# A nanobody against 4a-hydroxytetrahydrobiopterin dehydratase

The target is 4a-hydroxytetrahydrobiopterin dehydratase from Eumetazoa: MTISAIWRFTGSANTASHSQKVVMILNEQQRKQLLQPLINKGWKMVEGRDAIRKNLQFKNFSEAFGFMTQVAMCAEKMNHHPEWFNVYNKIEVTLSSHDVNGLSERDVELASYIEKLSN

The starting binder is a nanobody, numbered sequentially along its chain: EVQLLESGGGEVQPGGSLRLSCAASGFTFSIISMSWYRQAPGKQREWVSVIFILGFKFYAESVKGRFTISRDNAKNTLYLQMSSLRAEDTAVYYCTSLTLVNRGMQRYVYYWGQGTLVTVKP

Predicted structure:
Amino acid sequence: MTISAIWRFTGSANTASHSQKVVMILNEQQRKQLLQPLINKGWKMVEGRDAIRKNLQFKNFSEAFGFMTQVAMCAEKMNHHPEWFNVYNKIEVTLSSHDVNGLSERDVELASYIEKLSN
Amino acid sequence: EVQLLESGGGEVQPGGSLRLSCAASGFTFSIISMSWYRQAPGKQREWVSVIFILGFKFYAESVKGRFTISRDNAKNTLYLQMSSLRAEDTAVYYCTSLTLVNRGMQRYVYYWGQGTLVTVKP
């Protein structure tokens, strides 16, 4: 049995070290292991979208904007950006991966960083 | 050209340990998330672990507490330290990288290595 034969079931075109696949929506295992911990920390699924959202509140506008600035720098490094709304000290952050129209590992990574910053 | 080369597989007794390595080249290793997947004969590919750019680590429940993912950005190498191995861990193990191929459209693809076989004897 060859290695390449085993994973052809995913529908991916595979050659040795050049196998490529478009970024995938999180599968059931990943949702249980990567996403559920975020849900437990207050992230919620958005109705009608495969996206997660969290509402954050800060002492004042300066702290909210400082938080957004830190998130923006990480988002640009990742080339993965949130949808968000800010009114004074409140921020609504929504994460989804538009290229797959759903949640991917990129959303989990950015959400994890947001959790670290708002600890 | 992106290349991923897994090594460190082999045969081991139940309860044993192995350390898998994945040598990476052809991209800026330090800014890319890396993962391990595995596939047993006749089964679907299963996610095992991910290490994110900022060092966050996640594990499948079946390996949590027994496997440790790590990376050495200076050596462009991803690791999977496996301990307390079980027959169920027998599989071909693949490292993957999530690489940006079109920034304007924010398109990412997984690159996969050829895999390294881990056999845990019954």

All structures here, and all judgments of whether a change strengthens, weakens or preserves binding, are computed rather than measured.

## CDR1 and CDR2

The first step makes the change I31W in the starting design, which serves as the reference until a variant outranks it. Binder I31, in CDR1, has no steady contact with the target. In the I31W variant, the predicted hold on the target is essentially unchanged. The tryptophan rests against target K77, but contact with a flexible lysine may be worth little, and I31 stays.

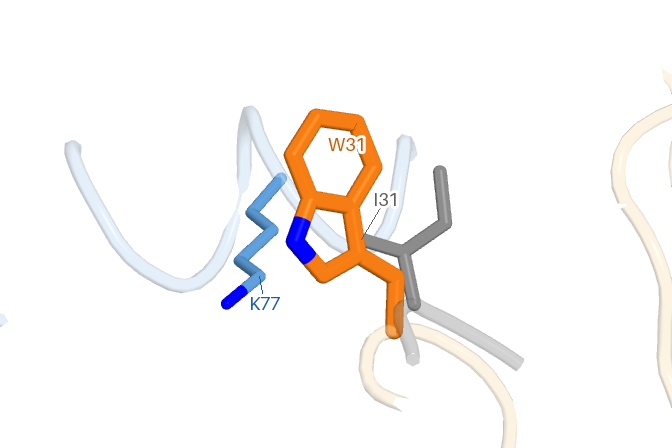
I31W beside target K77, with the old side chain in gray, the new one in orange and target residues in blue. Throughout, dashed lines are the polar contacts of just the one model drawn; a bond that most other predictions lack is treated as absent in the text.

F56Y adds a hydroxyl to a CDR2 ring that lies against target S112, Y113 and K116. The change leaves the modelled hold looser than that of the reference. The variant cannot be placed on the target with confidence, so its contacts offer no explanation. F56 is retained.

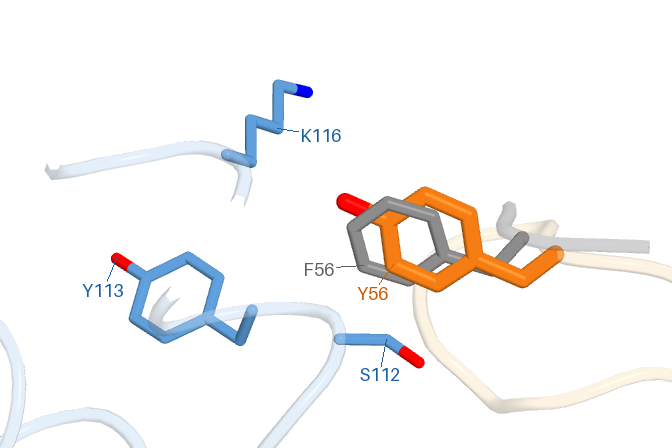
F56Y with target S112, Y113 and K116.

## CDR3 near target V23 and R106

Y108W enlarges an aromatic residue in CDR3. The tyrosine pairs its backbone with that of target V23, touches V23 and R106, and hydrogen-bonds to the target backbone at M78 and N79. In terms of predicted binding, Y108W is a large improvement, and it becomes the reference.

The tryptophan gives up those hydrogen bonds and settles against target M24 and R106 in a shifted pose. Binder S33 switches its hydrogen bond from target E109 to E105, binder I32 reaches target M78, and binder Q106 bonds to target N79. The broader ring probably fills this site better, though the rearrangement may share the credit.

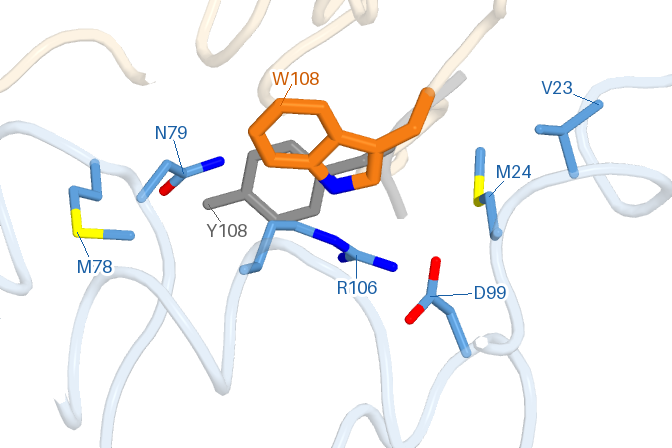
Y108W with target V23, M24, M78, N79, D99 and R106.

## CDR2 along the target helices

The next step, F52Y, alters a ring that covers target E105, V108 and E109. Compared with the reference, its computed binding is judged about equivalent. The tyrosine keeps the packing and hydrogen-bonds to target E105, but the pose moves and binder S33 loses its own bond to that glutamate. One bond may simply replace the other, and F52 stays.

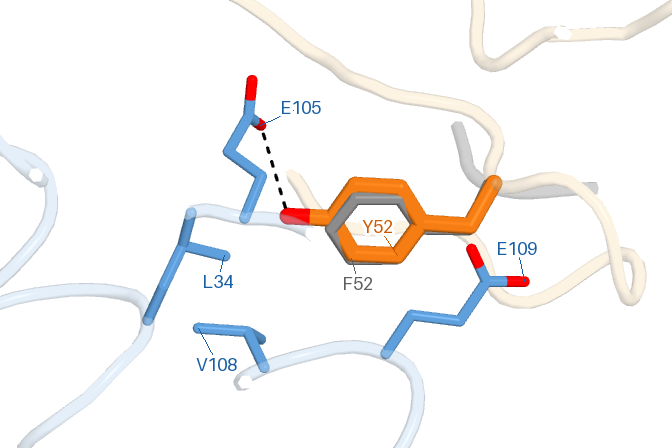
F52Y with target L34, E105, V108 and E109.

V50Y puts a large ring in place of a valine that only grazes target L34 and E105. The change is predicted to reduce affinity and is set aside. The tyrosine presses on both residues and hydrogen-bonds to target Q30, while the binder shifts and its F52 leaves target V108. The added bulk plausibly disturbs neighbouring packing by more than the new contacts repay.

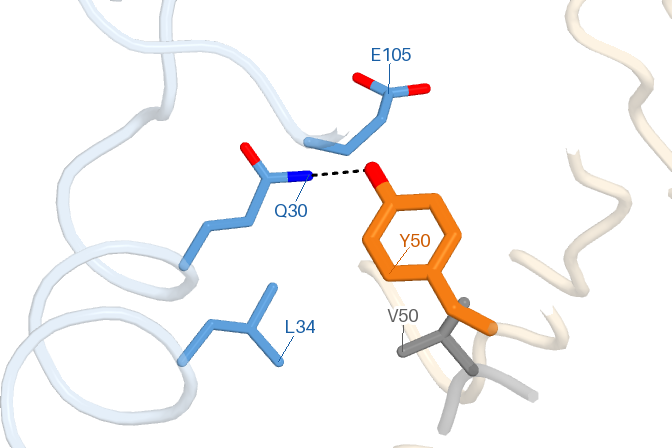
V50Y with target Q30, L34 and E105.

I53Q introduces a polar side chain where the binder's backbone hydrogen-bonds to target E109. Predicted binding improves, and I53Q joins Y108W in the reference. The glutamine makes the same backbone bond, the pose shifts, and binder Q106 loses its bond to target N79. These contacts do not explain the gain.

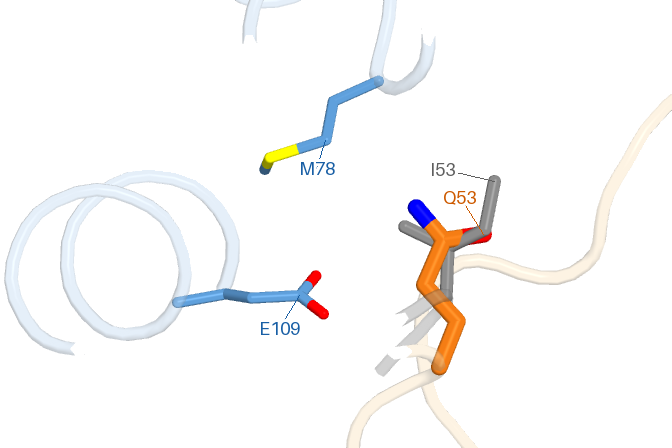
I53Q with target M78 and E109.

F58Q replaces a ring that sits on target L34 and V108. In this variant, the binder's hold is expected to be far weaker, so F58 remains. The glutamine still reaches target L34 but not V108, and in CDR3, binder R103 loses its salt bridge and hydrogen bond to target E76. A polar amide is probably a poor cover for this hydrophobic patch.

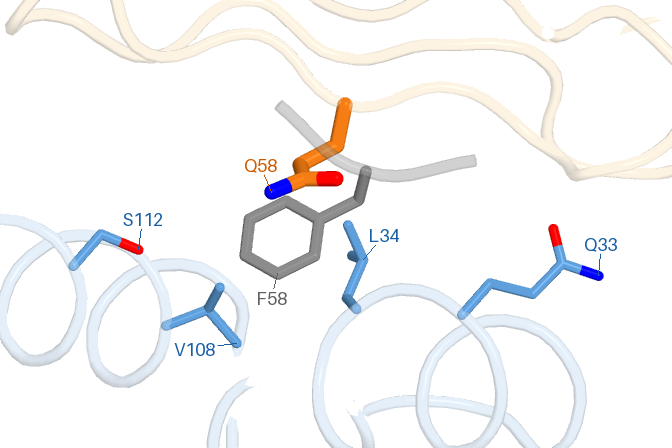
F58Q with target Q33, L34, V108 and S112.

L54F enlarges a leucine that touches target E109 and Y113 and bonds to E109 through its backbone. It leaves the computed hold looser than in the reference and is dropped. The phenylalanine preserves the interactions with target E109 but meets C74 in place of Y113, which suggests that leucine better fits the space beside that tyrosine.

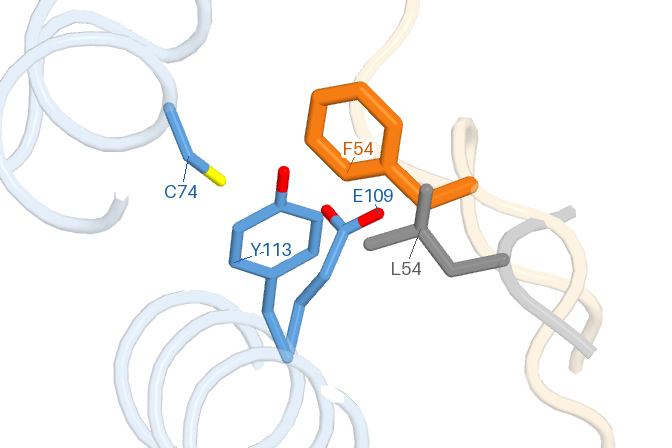
L54F with target C74, E109 and Y113.

## CDR3 around the target's N79 loop

L100Q exchanges a leucine lying against target N79 for a polar residue. In terms of predicted binding, this is neither a clear gain nor a loss, and L100 stays. The glutamine also lies against N79. As the pose adjusts, binder R103 and Q106 gain hydrogen bonds to that residue, while binder W108 trades target M24 for V23 and binder I32 leaves target M78. The effects may cancel.

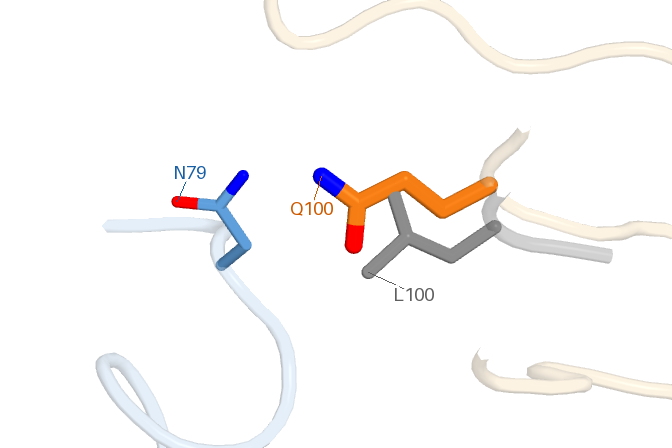
L100Q with target N79, the old binder laid onto the new pose.

Q106N shortens an amide side chain that only brushes target N79, H81 and D99. Set against the reference, its modelled binding is judged better, and the reference now carries I53Q/Q106N/Y108W. The asparagine hydrogen-bonds to target N79. In the shifted pose, binder R103 also bonds to target N79 and to the backbone of target K77. The shorter, less flexible side chain probably helps seat CDR3 against this polar loop.

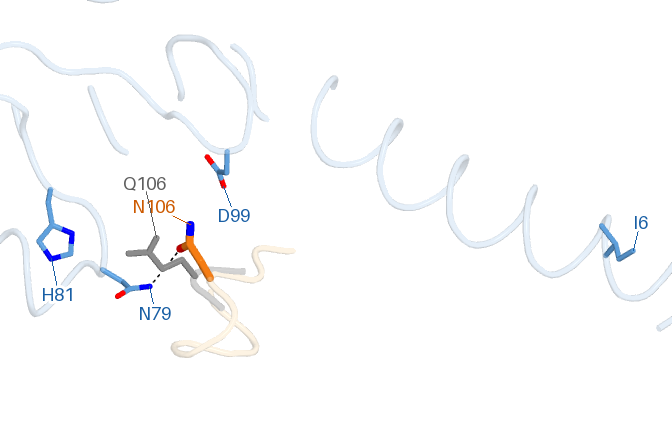
Q106N with target I6, N79, H81 and D99.

W108L puts a smaller, aliphatic residue in place of the ring that contacts target M24 and R106. The change is predicted to reduce affinity sharply, and W108 is kept. The leucine touches target V23 and R106, but the pose moves and binder L100 and R103 no longer pack against target N79. With tyrosine also ranking far below tryptophan, the site appears to favor a broad ring system, beyond hydrophobic or aromatic character alone.

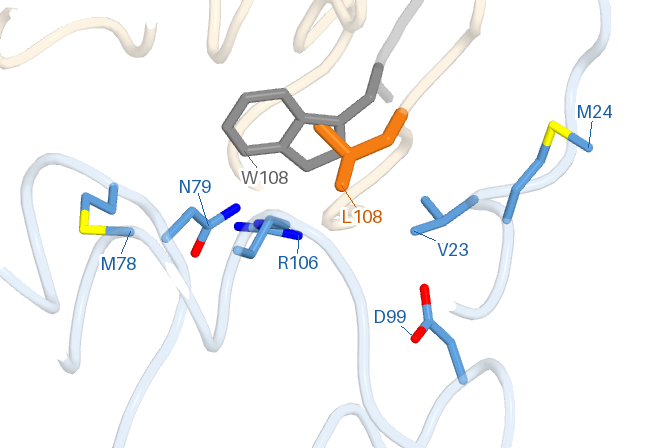
W108L with target V23, M24, M78, N79, D99 and R106.

## CDR2 at target E109

Q53L places a hydrophobic side chain on the residue whose backbone bonds to target E109. Predicted binding holds about steady, and Q53 stays. That bond persists, although binder Y110 loses its backbone bond to target Q20. Since leucine does about as well as glutamine, polarity is unlikely to explain the earlier gain. Both lack isoleucine's branch next to the backbone, which may let the loop sit more comfortably.

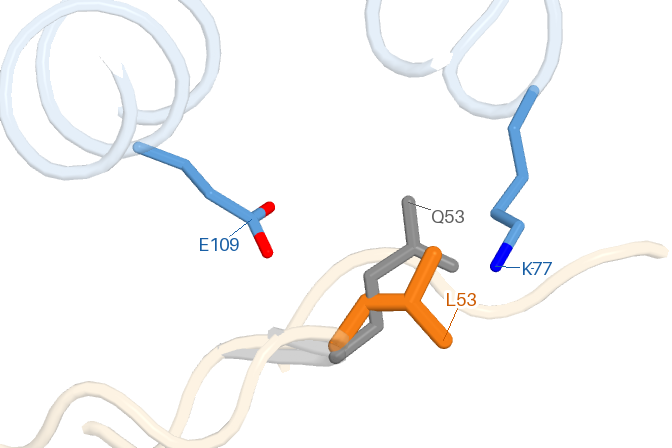
Q53L with target K77 and E109, the old binder laid onto the new pose.

## The base and tip of CDR3

V109T swaps a valine that scarcely reaches target Q20 for a polar residue of similar shape. In this variant, the computed hold is about the same, and V109 remains. The threonine touches target S19 in a shifted pose, and binder Y110 again loses its bond to target Q20. This side chain seems to be peripheral.

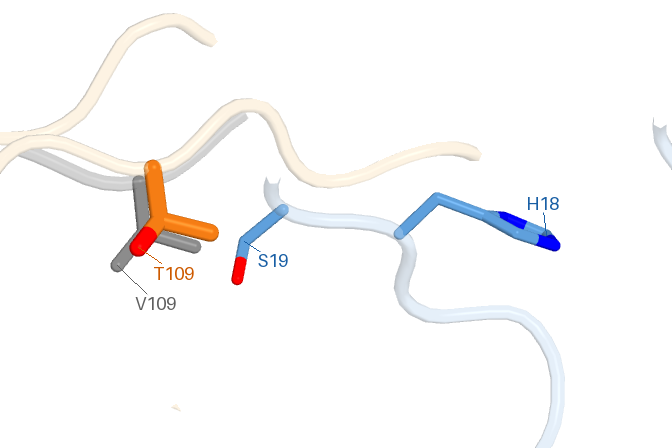
V109T with target H18 and S19, the old binder laid onto the new pose.

Y110P replaces a tyrosine that lies on target V23 and M24, hydrogen-bonds to target E105, and bonds through its backbone to target Q20. The change leaves the predicted hold far looser and is not kept. Proline retains only the contact with M24, and as the pose shifts, binder W47 leaves target Q30 and binder L100 leaves target N79. Earlier steps lose the Q20 bond without evident cost, so the missing ring and hydroxyl, or proline's constraint on the backbone, are likelier causes.

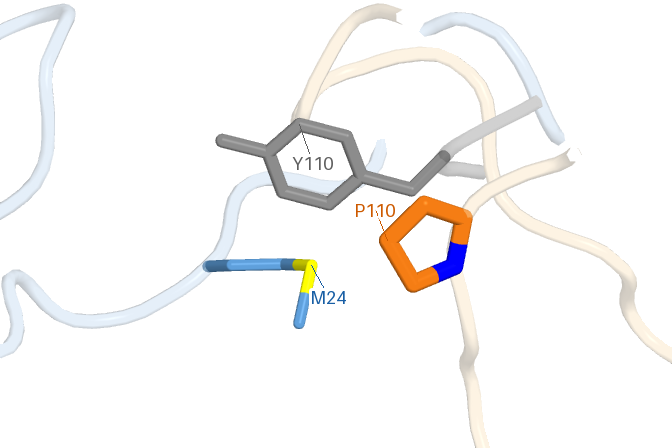
Y110P with target M24, the old binder laid onto the new pose.

R103S shortens an arginine that hydrogen-bonds to the backbone of target E76 and K77, rests on target N79, and bonds to N79 through its own backbone. In terms of predicted binding, this is a large step backward, and R103 stays. The pose moves and the serine makes no lasting contact. It probably lacks the reach, and perhaps the positive charge, to engage the backbone carbonyls at the end of this target helix.

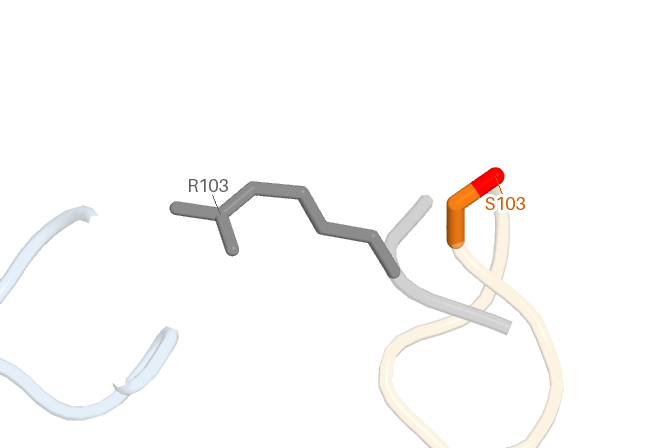
R103S, the old binder laid onto the new pose, with no target residue near enough to be drawn.

## The interface as a whole

The best design carries I53Q/Q106N/Y108W. It has a confidently modelled interface and is predicted to bind far better than the start.

Its sequence is: EVQLLESGGGEVQPGGSLRLSCAASGFTFSIISMSWYRQAPGKQREWVSVIFQLGFKFYAESVKGRFTISRDNAKNTLYLQMSSLRAEDTAVYYCTSLTLVNRGMNRWVYYWGQGTLVTVKP

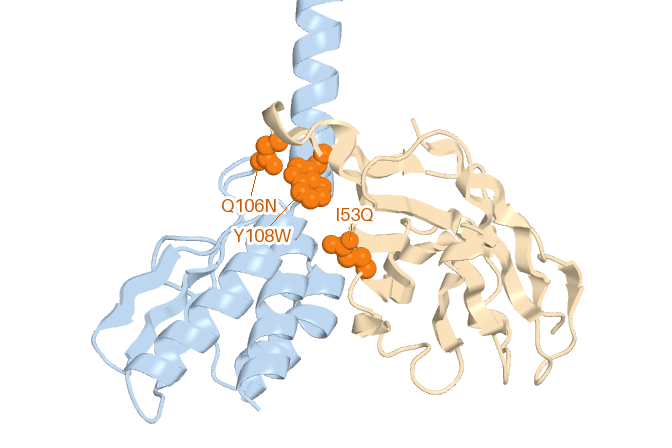
The whole final complex, with the target in pale blue, the binder in pale orange and the side chains that differ from the start as orange spheres.

The predictions favor large aromatic residues in CDR3: tryptophan at binder position 108 against target M24 and R106, and tyrosine at binder position 110 spanning target V23, M24 and E105. Around target N79 they favor hydrogen-bonding groups of suitable length, with a long arginine at binder position 103 and a short asparagine at 106.

In CDR2, they favor hydrophobic cover for the target helices, supplied by binder F58, F56 and L54. Position 52 accepts phenylalanine or tyrosine, and 53 accepts glutamine or leucine, neither branched next to the backbone. Binder positions 31, 100 and 109 tolerate the alternatives tried. Framework residues Y37 and W47 also contact the target around Q30, but no step tests them.

The predictions argue against shrinking binder residues 103 or 108, putting proline at 110, replacing the ring at 58 with an amide, adding a hydroxyl at 56, or introducing rings at 50 and 54. An added contact alone does not ensure better predicted binding, and it has to be weighed against what the rest of the interface gives up.